Scientist: The surface this minibinder covers is made of a helix, a short strand and the neighbouring loops of a Fis family transcriptional regulator from Kocuria.

The target sequence is: MRWDELFEDMEAQLDHARVRMVETEAVETARAEFARLSLLERLAAHRGMPVRLRPSRGDTLEGVLADVGSGWAVVRERHLQHLVPLVGVVWWEGLPRRFELLPESSTIRRLGMGHVLRALSTARVHVRVVLRDGAAHEELEGTVDAVGQDFFDVAVHPQDEFRRRRAVTAVRTVPFASVAVVSSLDAG

The starting design is: GSVEKRLPRGFVFRMRVSDEDPEEVIEELSEGGRAFEPVVFVLPSGYTLTAVLVYQAPDFDEEAEREFRVVDNRAAAIASRVARRLRAQ

Folding the sequences together gives this model.
């Protein structure tokens, strides 16, 4: 991509946009363009930046927005990583009006929460899963086994530095929709 | 590439595409008056489009405040439209 060509094209587009800004009849068209912006596009522009968010269950999370994808975000906080389904977030704080436009072909739009869960499963990372609508303090602790389109299995077991092949007490199948937060230790 | 457009009632709209730090661009575009919250669009290849609305008239009265809401929405929408056109290139 040549920068000189980009700047010349931008000046032409900016001149055109400047004319439309002063014309009354362009107002509804301009509003429609802004109204198409998504939360995902706003979050994508904040990767690497500090954010705060309130999940539907539990206390406010605060950290660096490490990554985002279709329906999910990962927030890093010192020793923890939190995978958060976007539908389970009540509010975000620390998101100035900064956006990254994402075409339909964007990788960010194609990678669902299963992408992150499969990475955790492959790395055999121990997780804690907070459920949105479960009983008070209901959490699952263990490792991620199978990951489907909209569900995953958790092999329930305590974190153990020594391998115990029979420590698994149950396998729970968790719909993505039931998740408030999936947290794991950043063992660095 | 910077653009500046003077608007009625003392508003000025400024927009820039740059590979500079957006916070530095915002500071430069905000000079000369009361600046409002900027809008920034991330473009390919490390560039951003930054838009800032600045009020340069001496008094920000109730009429100016009412007009600001309309002008700010228009400015943000123009920036979005320009960003989409640049992205489509």

How do they fit together?

Colleague: The binder's third strand pairs with the target's strand around Phe99, while its second helix lies against the target's helix near Glu33 and Phe34. All the structures and outcomes here come from computation, with nothing measured by experiment.

Scientist: Take each mutant against the best design so far, initially the starting one. What does Val3Ala do?

Colleague: That mutant is expected to be a weaker binder. Val3, in the binder's first strand, rests against the target's Leu14. Alanine probably leaves that hydrophobic contact unfilled, though the mutant has no reliable bound structure to check.

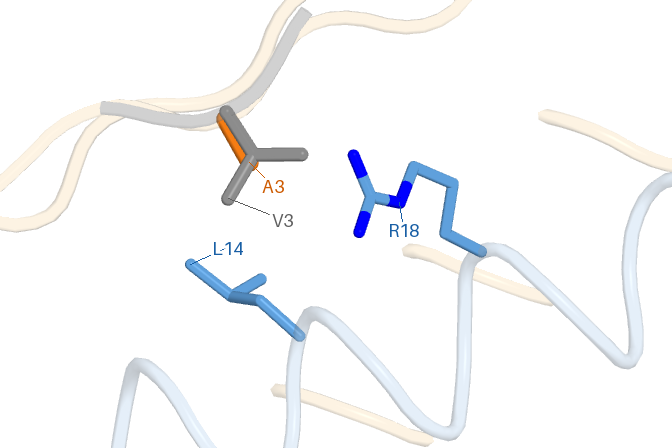
Val3Ala near the target's Leu14 and Arg18, with the old side chain gray, the new one orange and target residues blue. Dashes in these pictures mark polar contacts in a single prediction; only those that persist from model to model count as bonds in the text.

Scientist: What about Val39Asp, in the third strand?

Colleague: A weaker binder is expected. Val39 sits against the target's Arg97 and Phe99, and with aspartate the binder's placement becomes uncertain. A negative charge might seem to suit arginine, but stripping water from it beside an aromatic ring probably costs too much.

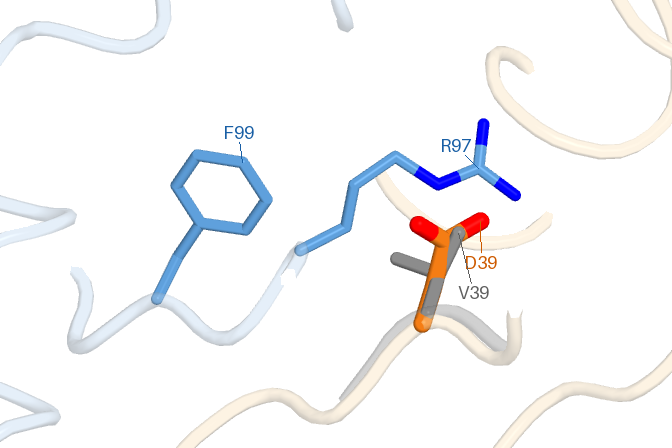
Val39Asp beside the target's Arg97 and Phe99.

Scientist: And Val40Met, Ser45Val and Ala77Phe together?

Colleague: They are expected to make a weaker binder. Val40 forms backbone hydrogen bonds with the target's Arg97 and Phe99 and touches Arg98. Ala77, in the second helix, meets the target's Ala30, while Ser45, in a loop, has no lasting contact. Phenylalanine might crowd the helices, but no dependable complex emerges, and no swap can be blamed alone.

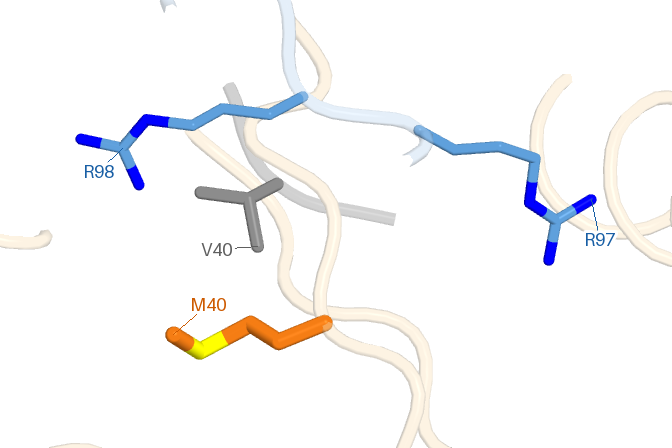
Val40Met with the target's Arg97 and Arg98.

Scientist: How does Arg84Pro fare?

Colleague: The prediction is a weaker binder. From the second helix, Arg84 forms a salt bridge with the target's Glu33, hydrogen bonds to its backbone and touches Leu101. Proline removes the charge and tends to break helices, either of which could explain why this mutant finds no clear position.

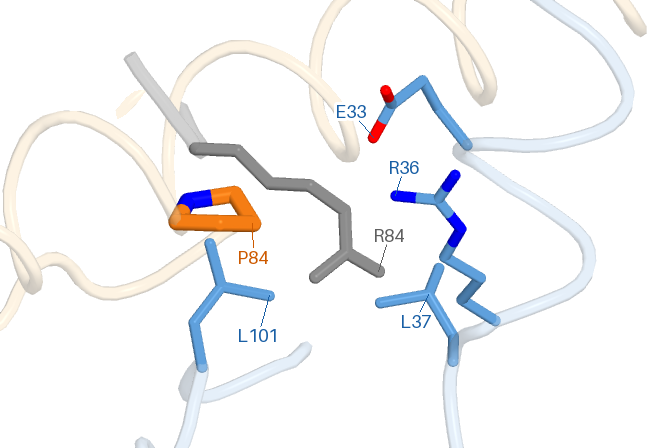
Arg84Pro among the target's Glu33, Arg36, Leu37 and Leu101.

Scientist: Suppose Val17Ile, Ala75Leu and Arg87Ile come together.

Colleague: Predicted binding is about the same, so they aren't kept. In the second strand, Val17 grazes the target's Phe7, whereas isoleucine settles against Trp3. In the second helix, position 75 makes no steady contact either way, and Ile87 keeps arginine's contact with the target's Leu101 but loses Pro103. The binder shifts, and its Val39 leaves the target's Phe99. Gains and losses may cancel.

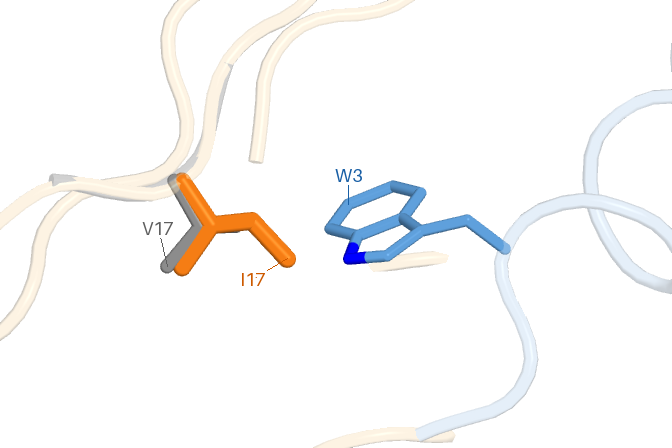
Val17Ile next to the target's Trp3.

Scientist: What happens with Val39Gln?

Colleague: It is expected to be a weaker binder. Valine's packing against the target's Arg97 and Phe99 gives way to an uncertain arrangement. Glutamine is polar but uncharged, which suggests that aspartate's charge is not the only difficulty at this position.

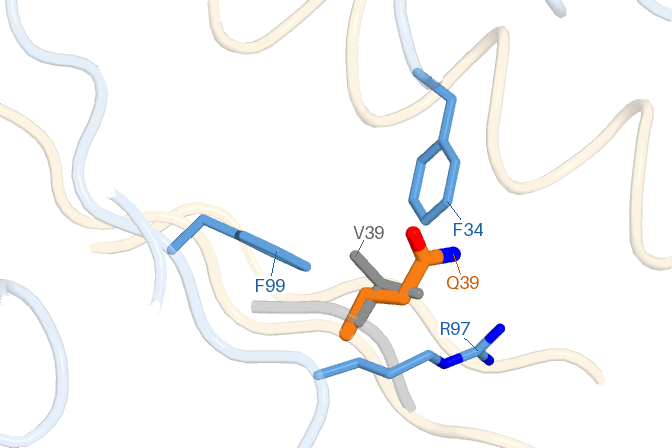
Val39Gln with the target's Phe34, Arg97 and Phe99.

Scientist: And Pro38Glu, in the loop just before that strand?

Colleague: This swap is predicted to give a weaker binder. Pro38 only brushes the target's Arg97, and the mutant can't be placed reliably, so contacts don't explain it. Proline's rigidity may help shape the approach to the strand.

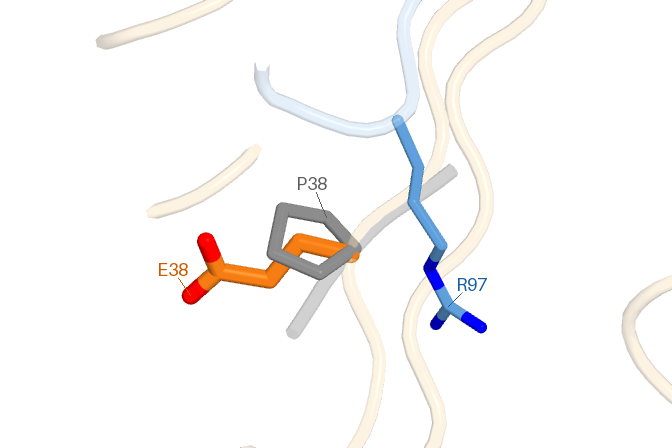
Pro38Glu near the target's Arg97.

Scientist: What comes of Leu86Lys?

Colleague: An about equally strong binder is expected, and leucine stays. Leu86, near the end of the second helix, has no regular partner on the target. Lysine reaches the target's Trp3 as the binder shifts, but that contact apparently adds little.

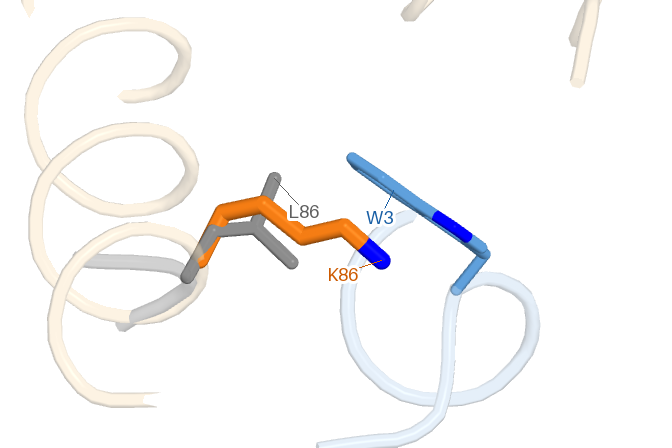
Leu86Lys beside the target's Trp3.

Scientist: How about Glu37Gln?

Colleague: Here the expectation is a weaker binder. Glu37, in the loop before the third strand, lies against the target's Arg97 and hydrogen bonds with it. Glutamine has nearly the same shape, yet yields no trustworthy bound structure, so the negative charge near that arginine probably matters.

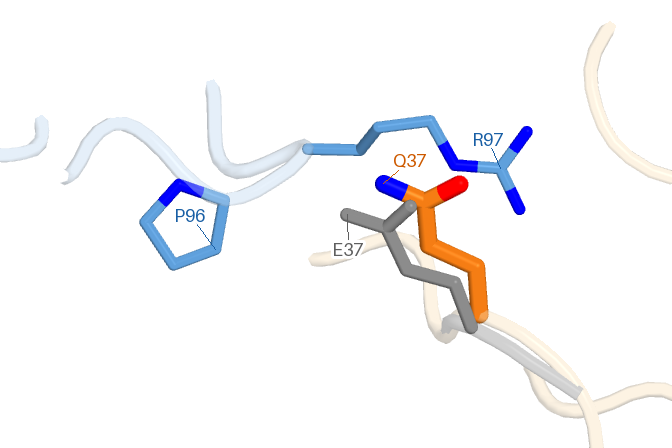
Glu37Gln with the target's Pro96 and Arg97.

Scientist: And Val39Ala?

Colleague: It too is expected to be a weaker binder. Its position on the target is unresolved, but alanine is probably too short to cover the target's Arg97 and Phe99 as valine does. Together with aspartate and glutamine, it suggests a need for a branched hydrophobic side chain, which also suits a strand.

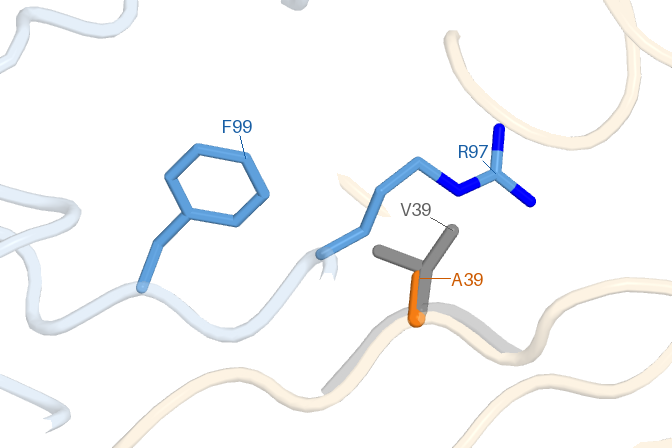
Val39Ala near the target's Arg97 and Phe99.

Scientist: What does Arg87Ala do?

Colleague: This mutant is expected to be a much stronger binder and becomes the best design so far. Arg87 lies against the target's Leu101 and Pro103, whereas alanine just skims Leu101. The binder shifts, bringing its Ile78 onto the target's Gln13 and its Arg85 onto Leu6, although Val39 loses the target's Phe99. A small side chain may let the helix settle better. That would fit the lack of gain with bulkier isoleucine, though other swaps accompany that one.

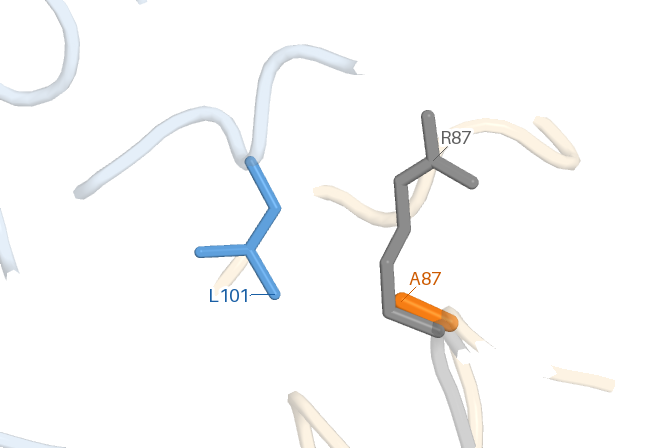
Arg87Ala beside the target's Leu101.

Scientist: With Ala87 carried forward, what about Val42Asn?

Colleague: Expected binding is essentially unchanged, so valine stays. Either residue, in the third strand, forms backbone hydrogen bonds with the target's Phe99 and Leu101 and touches Glu100. The pairing runs through the backbone, which probably explains the tolerance. A salt bridge also appears between the binder's Glu23 and the target's Arg98, without evident benefit.

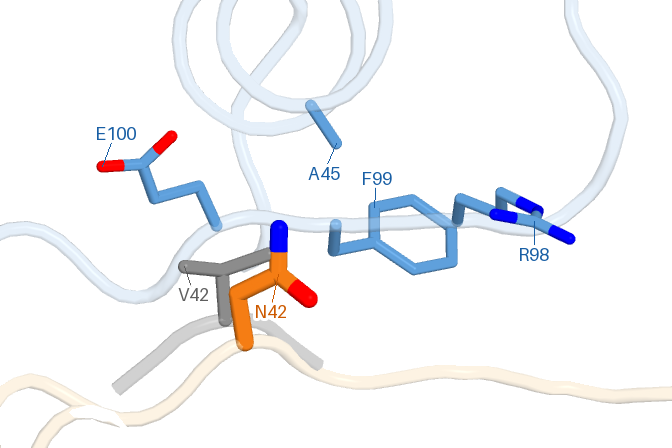
Val42Asn among the target's Ala45, Arg98, Phe99 and Glu100.

Scientist: How does Asp72Phe turn out?

Colleague: A much weaker binder is expected. Asp72, in the second helix, forms a salt bridge with the target's Arg97. Phenylalanine cannot do that, and the mutant has no well-defined place on the target. As with Glu37, this points to the value of negative charge around that arginine.

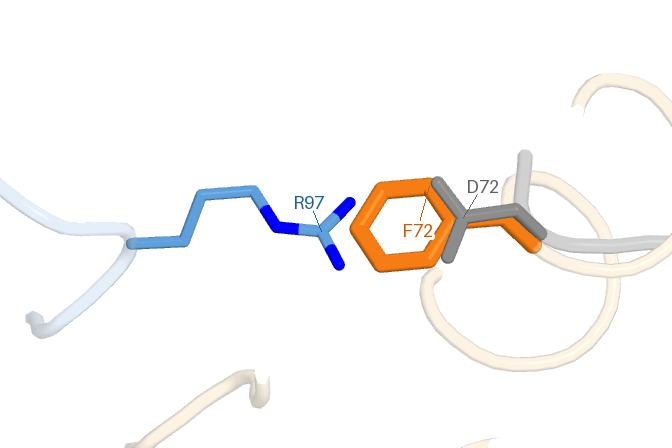
Asp72Phe next to the target's Arg97.

Scientist: What about combining Pro8Asp, Val39Ile and Val71Leu?

Colleague: The combination is expected to be a stronger binder, and all three swaps join the best design so far. Ile39 keeps valine's contact with the target's Arg97 and regains Phe99, while the binder's Glu23 forms a salt bridge with the target's Arg98. Position 8, in the first strand, and position 71, in the second helix, have no stable contact before or after. Isoleucine, branched like valine but larger, is a plausible contributor, though no mutant isolates it.

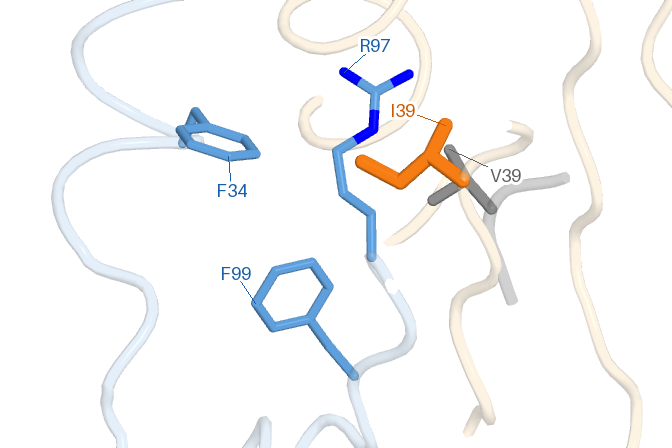
Val39Ile with the target's Phe34, Arg97 and Phe99.

Scientist: And Pro22Tyr, in the first helix?

Colleague: That is predicted to be a far weaker binder. Pro22 makes only glancing contact with the target's Arg98. Tyrosine presses against it, but the binder shifts and its Glu23 loses the salt bridge to that arginine. The ring may displace its neighbour, or the helix may depend on proline for its shape.

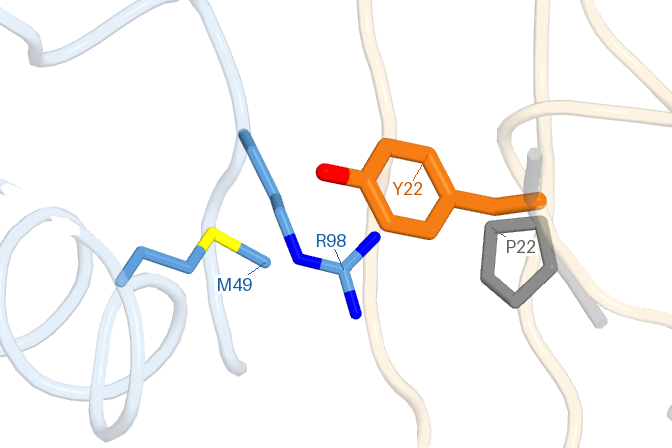
Pro22Tyr near the target's Met49 and Arg98.

Scientist: What happens with Ala76Phe?

Colleague: The result is expected to be a much stronger binder, making it the best design so far. From the second helix, Ala76 scarcely reaches the target's Phe34 and Arg97. Phenylalanine nestles against Glu33, Phe34 and Phe99, apparently filling space between the target's helix and strand with a ring suited to those aromatic neighbours.

Elsewhere, the binder's Glu37 gains a salt bridge with the target's Arg97, its Pro22 meets Arg98, and its Val70 meets the target's Glu23. The binder's Met15, Ile39 and Ala77 lose their respective contacts with the target's Phe7, Phe99 and Ala30.

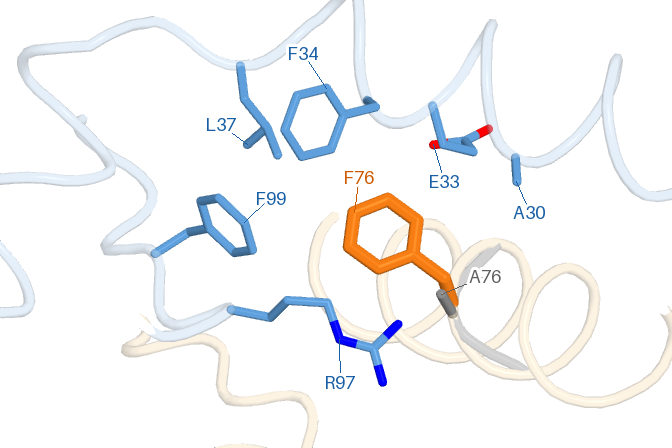
Ala76Phe among the target's Ala30, Glu33, Phe34, Leu37, Arg97 and Phe99.

Scientist: How do Phe41Arg, Asp72Val and Ser80Glu fare together?

Colleague: They are expected to produce a far weaker binder and aren't kept. Phe41, in the third strand, lies against the target's Leu37, Phe99 and Leu101. In the second helix, Asp72 pairs with the target's Arg97, and Ser80 hydrogen bonds to Glu33. The mutant gives no convincing complex. The swaps would put charge in a hydrophobic patch, remove a salt bridge and set one glutamate beside another. Each could hurt, but their shares can't be separated.

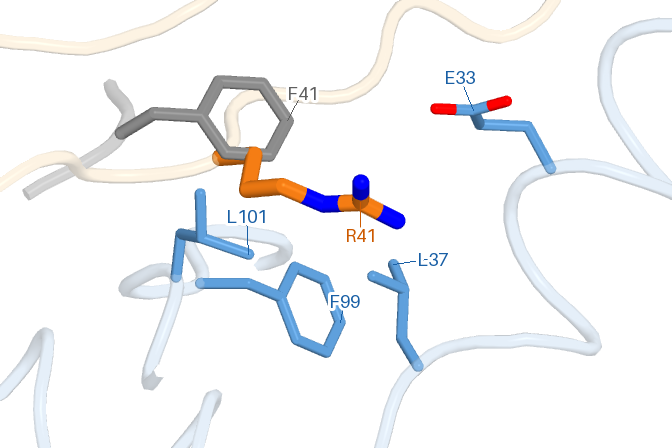
Phe41Arg with the target's Glu33, Leu37, Phe99 and Leu101.

Scientist: Which design comes out best overall?

Colleague: The one carrying Pro8Asp, Val39Ile, Val71Leu, Ala76Phe and Arg87Ala, which is expected to be a much stronger binder than the starting design.

Its sequence is: GSVEKRLDRGFVFRMRVSDEDPEEVIEELSEGGRAFEPIVFVLPSGYTLTAVLVYQAPDFDEEAEREFRVLDNRAFAIASRVARRLAAQ

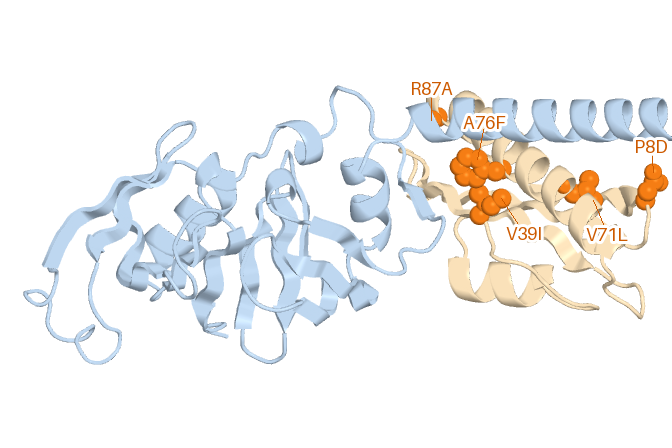
The whole final complex, with the target pale blue, the binder pale orange and side chains that differ from the start as orange spheres.

Scientist: So what does this target want from a binder?

Colleague: The predictions favor a strand that pairs with the target's Arg97 to Leu101 through the backbone of binder positions 40 and 42. Around it, they favor hydrophobic side chains: valine or isoleucine at 39, phenylalanine at 41, and an aromatic ring at 76 reaching the target's Phe34 and Phe99. Position 87 does best with small alanine.

They also favor matching charges, with the binder's Glu37 and Asp72 around the target's Arg97 and its Glu23 near Arg98. The target's Glu33 is met by the binder's Ser80 and Arg81.

They argue against polar or undersized residues at 39, shortening Val3, removing the acids at 37 or 72, and putting proline into the helix at 84. The binder's Pro22 and Pro38 also look worth keeping, since even a residue with light target contact may hold its neighbours in place.